Designing a helical minibinder for a charged surface of ETT1

A protein surface rich in charged side chains is a difficult place to bind. Water already solvates those groups well, so a binder that covers them must offer polar partners in return, while finding enough nonpolar surface to pack against. The site considered here, on Enhancer of translation termination 1 (ETT1) from Yarrowia lipolytica, is mostly helical and mixes aspartates, glutamates and lysines with a few valines and leucines.

The target sequence is: MAKRPLGLNKANKSKKKKLDSAEKAEKAVAKEISPENDESAEPAPALTLDADEEDDMGQLESLYKNWTSSERDSPRILHGVVHECDSLLQKAKGEGLPARFHEIYAASLLDLAEFADKKKPVKKKKVKSDDVAPETSDMFVDAALERVETGLEQYPEDAGLLFVKSRALKQDIDEKMSAVSKEERKETAKKMISQLNKILEVFKLAQKHASTVTPAQLDVVEELIELSGALESVVKQSDISETTLVACEKFYNEILASEKDENTVKKAHRGVGTCKMIVADSLLDLLDDDDEDNDDTVELAKKNLKAAIEHFQKSETDEDGEFMVTLAETMIQYGNLFETESDDQKKWYGEAVKRLRQAQRLGVGKYDEMILELEDD

The starting design is a 98-residue helical minibinder: SKERIRELMKKLIKLLERIEQLAEKIEELAKEGDPETVRELALKIQELEYRLMLLAFKILRLKRHGSPEEVEELEQEIERLEDEIQKLEEELEQLSKE

Predicted complex (target, then binder):
């Protein structure tokens, strides 16, 4: 009757992944050293089982906050959250739990998927039991989707559940793409691209019911933009990718028109700037060395890069060195479109140098050679 | 036909410049105007920018293989967009007289 929700009694060999670093899928392979020995460290929070349901949810919220406020590199915290969720589910004895319970449970399962092994072909049958079988990332995503739908059956308009649903649907695309053969990749990618706008509509529905959105919730929109680019590189049909990109930019502009929270507004500005930068890249990719009339395409790219810089500047802080590098790179790309040695080119290279120097002072990267090239007459 | 496509792109760029000028005027009127009216105008301008950028990609792809019928369709769409921009320019002009 009751199905087994989740057998999470095995530690994963996890890569250190944060949402913002997942997009890089970086060839920072040298940085991929898993802190498996650090898993013996013991930041595990204490669990209590004596409280009433209001105290139990308070304890669950506290455990989840330990995860969300951490560097998110220790799956032990997530295992503690899921263990508490399993305990509360049994304690409820068929009584409904609040929407927030289902949200935390599903979000924690999604976060655990990043530490799990990828699905592999198995022989006929591997017994799915709580004993020995390792859990795979696709199984965590499937469990998260099941948990979200269970919550939505009781709370169909709950914004938190809808936000997690959009995250889970996006991750489900990642799992499907990683599981297919080379022969299937292009056709599978075409199908997944057609789903991206539907995922954005789930996110928009969540935002409508919440009447607001947090910076952390907006990460899904950034991930949709990144996923769109990745799928496009497989399919090589830019018109499909452009539709998703424009829909995301339009949504960020709707947030800018209605939101007042400073951090949400800054994140939306970064979102618009990123979209405009990608549009400029797409336009420049369409340049043909044999075409005499590239000037108009370059002019469009310049307009988008200028707008991207303006949006990025509205979200700039003195403390975010990695963003300073992003902004500097955008300024360099813009400067490259001006005539060599022109006043405009020198201006924008100079603005980029300012950000690169400040990023270095914050400990982000080493740019001395690039700075010399940008300042070289 | 290549010359018509070139003229379409030049006209599209000029329409984007007019949109940029509208956006600047809306920012200046935000302190005086009805907040809901200013918001609606800003969203209309962003929608027009979206449609123009999608059209720019279509124009660039037609350089390789455009038919006269496809070019005529793009010319008609640009004229419709120009009319919508002109209506917004007139609406904004009327609001600034208040």
């Amino acid at each position: 009757m009751a199905k087994r929700p989740l057998g999470l009694n095995k530690a994963n060999k996890s890569k250190k992944k944060k949402l913002d670093s997942a997009e890089k899928a970086e060839k920072a392979v040298a940085k991929e050293i898993s802190p498996e020995n650090d898993e013996s460290a013991e930041p595990a929070p204490a669990l209590t089982l004596d409280a009433d349901e209001e105290d139990d949810m308070g304890q669950l919220e506290s455990l989840y906050k330990n995860w969300t406020s951490s560097e998110r590199d220790s799956p032990r915290i997530l295992h503690g959250v899921v263990h508490e969720c399993d305990s509360l589910l049994q304690k409820a004895k068929g009584e409904g739990l609040p929407a927030r319970f289902h949200e935390i449970y599903a979000a924690s399962l999604l976060d655990l998927a990043e530490f799990a092994d990828k699905k592999k072909p198995v022989k006929k049958k591997k017994v799915k039991s709580d004993d020995v079988a390792p859990e795979t990332s696709d199984m965590f995503v499937d469990a998260a989707l099941e948990r979200v739908e269970t919550g939505l059956e009781q709370y169909p308009e709950d914004a938190g559940l809808l936000f997690v649903k959009s995250r889970a649907l996006k991750q489900d695309i990642d799992e499907k793409m990683s599981a297919v053969s080379k022969e299937e990749r292009k056709e599978t990618a075409k199908k997944m691209i057609s789903q991206l706008n539907k995922i954005l509509e789930v996110f928009k529905l969540a935002q409508k019911h919440a009447s607001t959105v947090t910076p952390a919730q907006l990460d899904v929109v950034e991930e949709l933009i990144e996923l769109s680019g990745a799928l496009e590189s497989v399919v090589k049909q830019s018109d499909i990718s452009e539709t998703t990109l424009v829909a995301c930019e339009k949504f960020y502009n709707e947030i800018l028109a209605s939101e007042k929270d400073e951090n949400t507004v800054k994140k939306a500005h970064r979102g618009v700037g990123t979209c405009k930068m990608i549009v400029a890249d797409s336009l420049l990719d369409l340049l043909d060395d044999d075409d005499e009339d590239n000037d108009d395409t370059v002019e469009l790219a310049k307009k988008n890069l200028k707008a991207a810089i303006e949006h990025f500047q509205k979200s700039e802080t003195d403390e975010d060195g990695e963003f300073m590098v992003t902004l500097a790179e955008t300024m360099i790309q813009y400067g490259n479109l001006f005539e060599t040695e022109s006043d405009d080119q020198k201006k924008w290279y100079g603005e980029a140098v300012k950000r690169l120097r400040q990023a270095q002072r914050l400990g982000v990267g080493k740019y001395d050679e690039m700075i010399l090239e940008l300042e070289d007459d | 036909s290549k010359e018509r496509i070139r003229e379409l792109m030049k006209k599209l760029i000029k329409l984007l410049e007019r949109i940029e000028q509208l956006a600047e005027k809306i920012e200046e009127l935000a302190k005086e105007g009805d907040p809901e009216t200013v918001r609606e105008l800003a969203l209309k301008i962003q929608e027009l920018e979206y449609r123009l950028m999608l059209l720019a990609f279509k124009i660039l792809r037609l350089k390789r293989h455009g038919s006269p019928e496809e070019v005529e369709e793009l010319e008609q769409e640009i004229e419709r967009l120009e009319d919508e921009i002109q209506k917004l320019e007139e609406e904004l002009e009327q609001l600034s007289k208040e």

All structures here are computed, and each outcome reflects a predicted score for the interface rather than a measured affinity. Each step makes substitutions in the parent sequence, meaning the best binder so far.

Step 1 combines Ile13Leu and Leu43Ile. Ile13, on the binder's first helix, rests against target Asp296 and Leu300, while Leu43, on the second, touches target Glu254 and Ala257. The pair is slightly inferior by the score. Leu13 keeps the same partners, but Ile43 makes no steady contact, and binder Leu12 leaves target Leu300. Lost packing may explain the small cost, and the parent sequence stays.

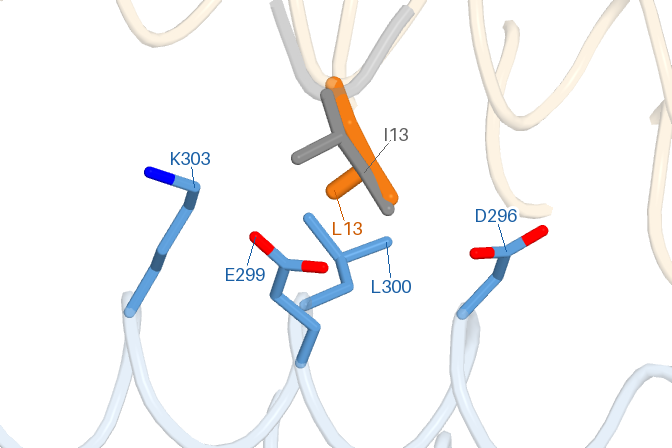
Ile13Leu is shown with the old side chain in gray, the new one in orange, and target Asp296, Glu299, Leu300 and Lys303 in blue. These views use one predicted model apiece and draw its polar contacts as dashes; only those that persist from model to model count as bonds in the text.

Step 2 makes Ile13Leu, again beside target Asp296 and Leu300, with Ala23Glu and Glu24Arg at first-helix positions that have no lasting target contact. Predicted binding is essentially unchanged, and nothing is kept. Leu13 touches only Asp296 here. Neither new charge engages the target, which probably limits their influence.

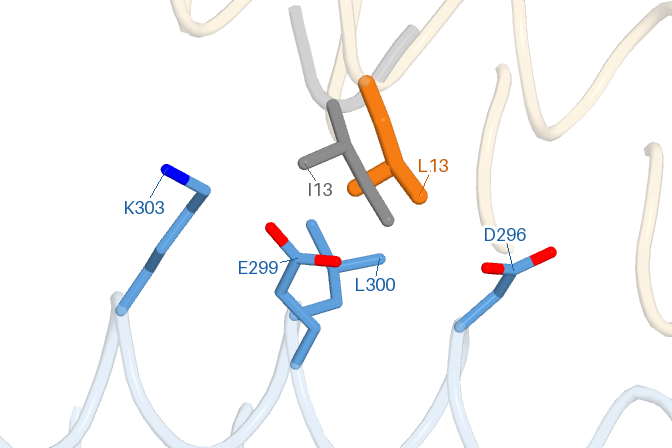
Ile13Leu is shown beside target Asp296, Glu299, Leu300 and Lys303.

Step 3 pairs Met9Ile with Ile13Leu. The old residues lie one helical turn apart, and both touch target Asp296 and Leu300. This combination is predicted to impair binding severely and is discarded. Leu13 spreads across target Asp296, Glu299, Leu300 and Lys303, but Ile9 loses Leu300, and binder Phe57 loses target Leu286. Isoleucine branches near the backbone and may lack methionine's flexible reach, although Met9Ile is not tested alone.

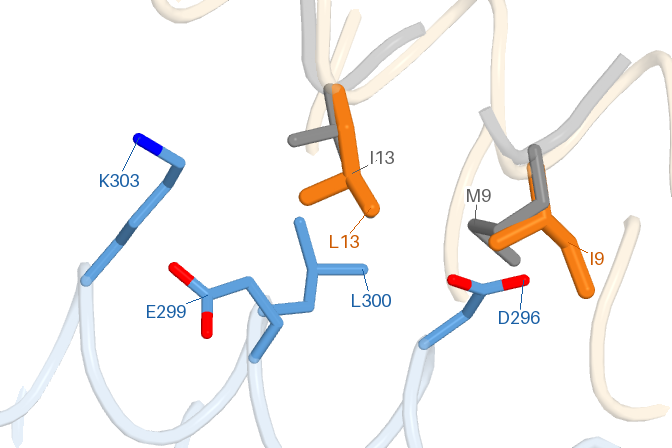
Met9Ile and Ile13Leu appear with target Asp296, Glu299, Leu300 and Lys303.

In step 4, Ile13Leu accompanies Leu43Phe, changing the residues that meet target Asp296 and Leu300, and Glu254 and Ala257, respectively. The result is about level with the parent sequence, which remains in place. Leu13 retains the old contacts, while Phe43 touches only Glu254. The larger ring seems to find no extra surface to use.

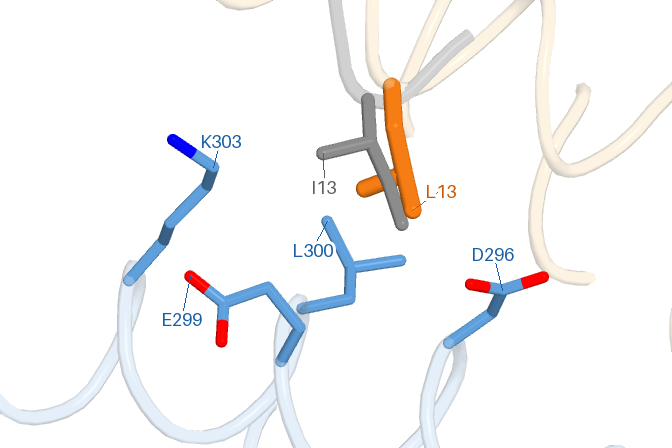
Ile13Leu is drawn against target Asp296, Glu299, Leu300 and Lys303.

Step 5 joins Ile13Leu, next to target Asp296 and Leu300, with Ala42Met, at a second-helix position lacking steady target contact. Together they are predicted to improve binding, and both enter the parent sequence. Leu13 now also reaches target Glu299 and Lys303, while Met42 finds no partner on the target. Broader packing without losses elsewhere may help, but the earlier Leu13 variants bring no gain, so neither substitution can take sole credit.

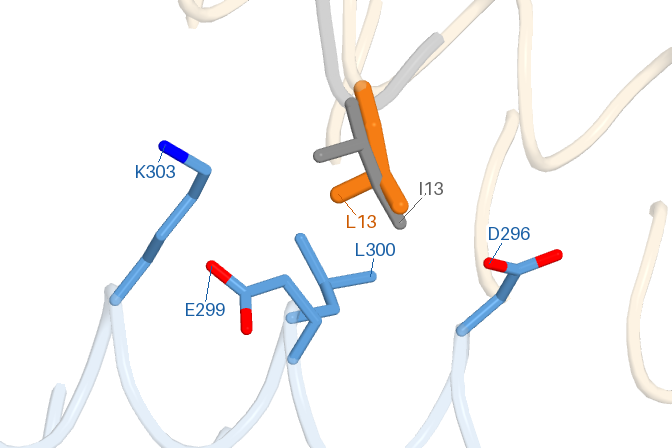
Target Asp296, Glu299, Leu300 and Lys303 are shown around Ile13Leu.

Step 6 reverses the noncontacting position with Met42Ala and adds Glu49Gln. On the second helix, Glu49 forms a salt bridge with target Lys276. The variant is inferior by the score and is set aside. Neutral Gln49 has no steady partner, and binder Leu54 loses target Val246. Removing the charge pair is a plausible cause, though the reversion may contribute.

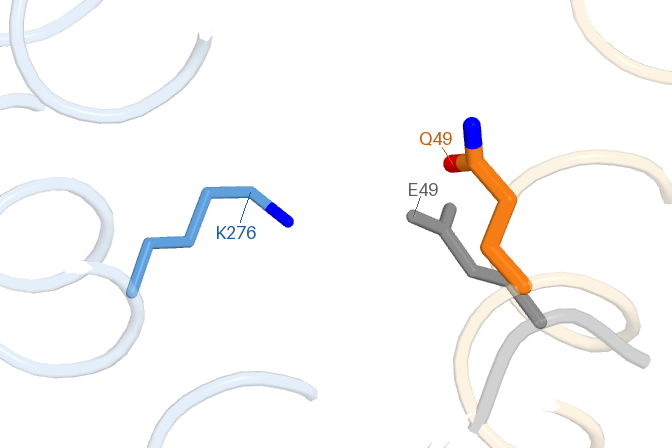
Glu49Gln is shown with target Lys276.

Step 7 again includes Met42Ala, and shortens the partner of target Lys276 with Glu49Asp. This is also predicted to impair binding, so the parent sequence stands. Asp49 preserves the salt bridge but sits near the like charge of target Glu249. Meanwhile, target Glu242 loses its packing with binder Phe57 and its bridge to binder Arg61. With the same caveat about the reversion, the placement of the charge appears to matter as well as its sign.

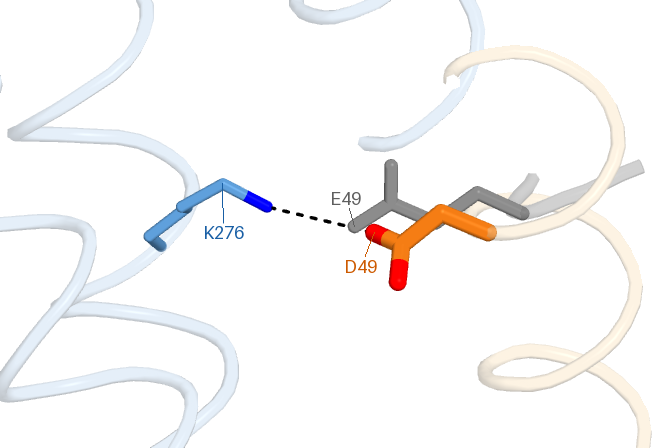
Glu49Asp is shown with target Lys276.

Step 8 combines Met42Ala with Tyr50Trp. The second-helix tyrosine lies against target Val246, Glu249 and Lys250 and hydrogen bonds to Asn253. The score hardly moves, and neither substitution is retained. Trp50 packs against Val246 and Glu249 and hydrogen bonds to the latter, perhaps trading one workable arrangement of ring and polar group for another.

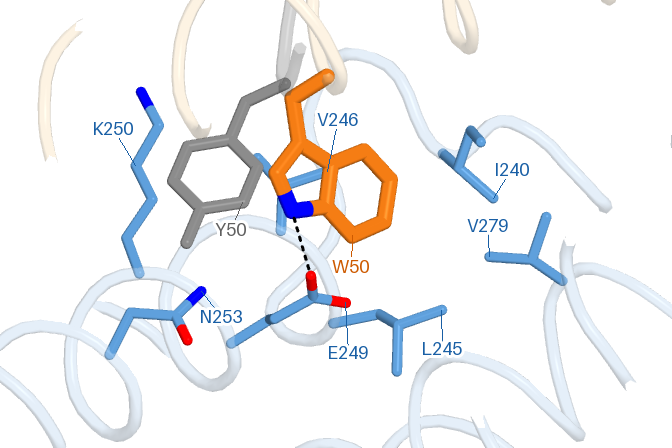
Tyr50Trp appears among target residues including Val246, Glu249, Lys250 and Asn253.

In step 9, Met42Ala comes with Gln46Met, at a second-helix position touching target Asn253. Predicted binding stays about the same, leaving the parent sequence as it is. Met46 also rests on Asn253, suggesting that this contact does not require glutamine's amide.

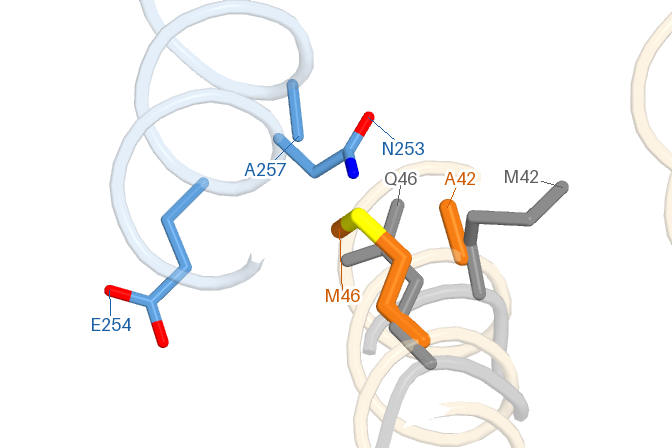
Gln46Met and Met42Ala are drawn with target Asn253, Glu254 and Ala257.

Step 10 makes Met42Ala, Gln46Tyr and Met53Ile, all on the second helix. Gln46 contacts target Asn253, and Met53 contacts target Leu300. The trio is superior by the score and is carried forward. Tyr46 stays against Asn253, Ile53 meets target Val246, and binder Tyr50 gains a hydrogen bond to the backbone of target Glu249. A compact branched residue or a broader ring may seat the helix better, but their effects cannot be separated.

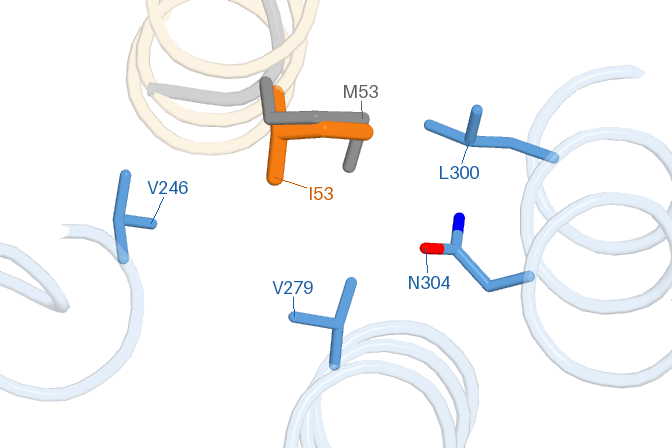
Met53Ile is shown with target Val246, Val279, Leu300 and Asn304.

Step 11 introduces Glu17Asp, Arg39Phe, Leu43Lys and Tyr46His. On the first helix, Glu17 only grazes target Lys303. On the second, Arg39 touches target Ala257, Leu43 touches Glu254 and Ala257, and Tyr46 touches Asn253. The set makes little difference to the score and is not kept. Asp17 forms a salt bridge with Lys303 as binder Glu20 loses its own, Phe39 and His46 keep the old partners, and Lys43 disengages. Gains and losses may roughly cancel.

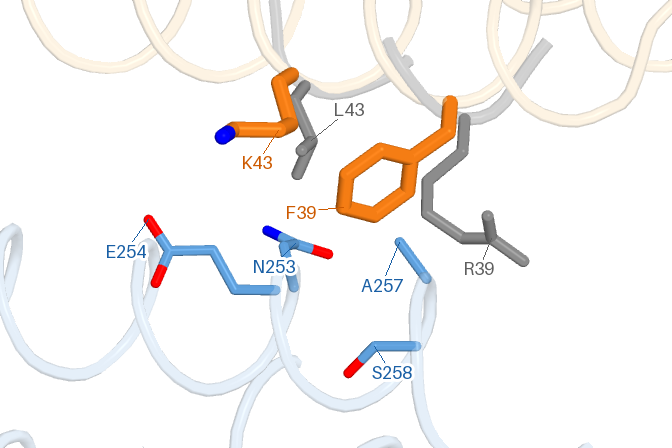
Arg39Phe and Leu43Lys appear with target Asn253, Glu254, Ala257 and Ser258.

Step 12 combines Tyr46His, opposite target Asn253, with Glu82Leu, Glu89Ala and Ser96Ala, at third-helix positions without steady target contacts. These substitutions are predicted to improve binding, and all join the parent sequence. His46 still touches Asn253, the others remain off the interface, and binder Glu49 loses its bridge to target Lys276. The contacts do not explain the gain. Less negative charge near an acidic target, or a steadier helix, could play a part.

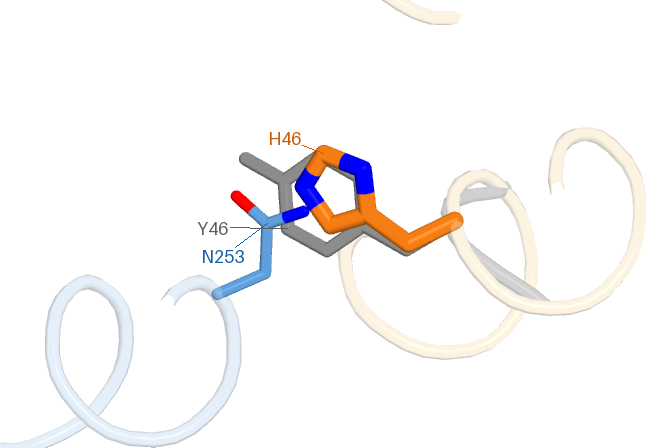
Tyr46His is shown beside target Asn253.

Step 13 makes Phe57Lys alone. This second-helix ring nestles among target Glu242, Val279, Ser282, Leu283 and Leu286. By the score the variant is far inferior, and Phe57 stays. Lys57 forms a salt bridge with Glu242, hydrogen bonds to Ser282 and the backbone of target Ser238, and still touches the leucines, but loses Val279. The new polar contacts apparently cannot repay the cost of replacing a broad ring with a charged chain in a largely nonpolar patch.

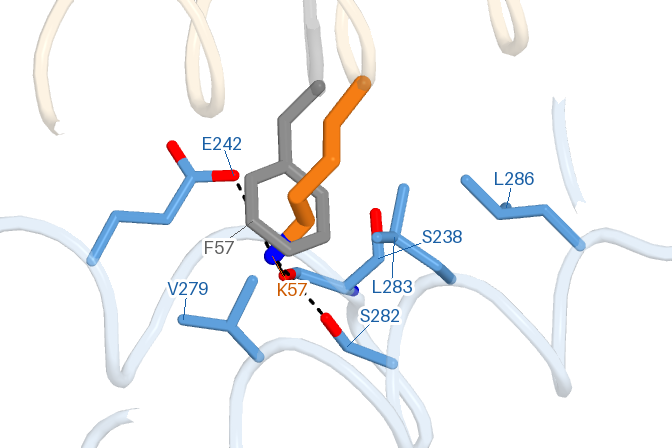
Phe57Lys is drawn with target Ser238, Glu242, Val279, Ser282, Leu283 and Leu286.

Step 14 makes Leu13Asn, where the leucine lies against target Asp296, Glu299 and Leu300. The substitution is predicted to impair binding and is dropped. Asn13 hydrogen bonds to the backbone of Asp296 and, through its own backbone, to target Lys303, but the packing disappears. Here too, polar bonds seem a poor exchange for nonpolar contact.

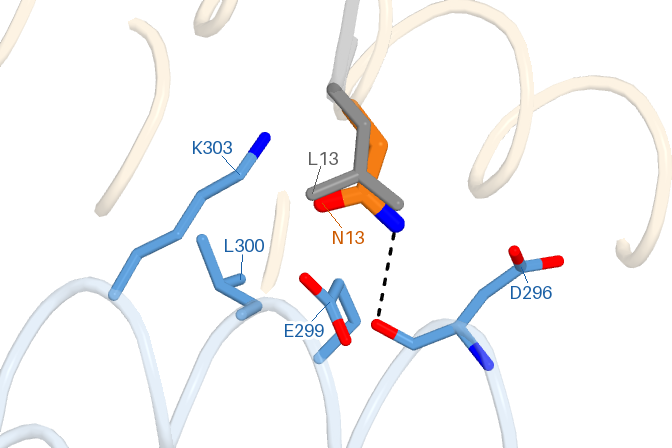
Leu13Asn is shown with target Asp296, Glu299, Leu300 and Lys303.

The best design overall comes from step 12 and is far superior to the start by the score. It carries Ile13Leu, Gln46His, Met53Ile, Glu82Leu, Glu89Ala and Ser96Ala, and its interface is predicted with confidence.

Its sequence is: SKERIRELMKKLLKLLERIEQLAEKIEELAKEGDPETVRELALKIHELEYRLILLAFKILRLKRHGSPEEVEELEQEIERLLDEIQKLAEELEQLAKE

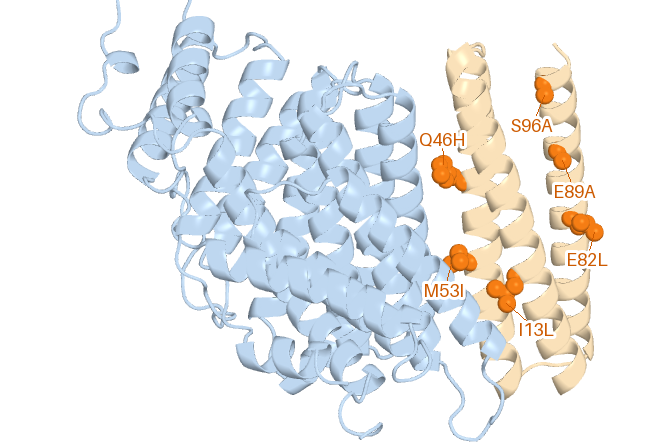
The final complex shows the target in pale blue and the binder in pale orange, with side chains that differ from the start as orange spheres.

For this target, the predictions favor nonpolar anchors with polar partners around them. The clearest evidence supports binder Phe57 against target Val279, Leu283 and Leu286, and binder Leu13 beside target Leu300. Binder Ile53, Leu54 and Leu60 extend that packing in the final model, and methionine appears preferable to isoleucine at position 9. Position 50 seems to accept either tyrosine or tryptophan, while position 46 accommodates varied side chains.

Around these anchors, binder Glu20, Glu47, Arg61 and Lys63 pair with target Lys303, Lys250, Glu242 and Asp291, respectively, though none is tested by substitution. Glutamate looks the safest choice at binder position 49, even though its salt bridge is absent from the final model. Above all, the predictions favor keeping the anchors at 13 and 57 nonpolar, even when a polar replacement would add hydrogen bonds or a salt bridge.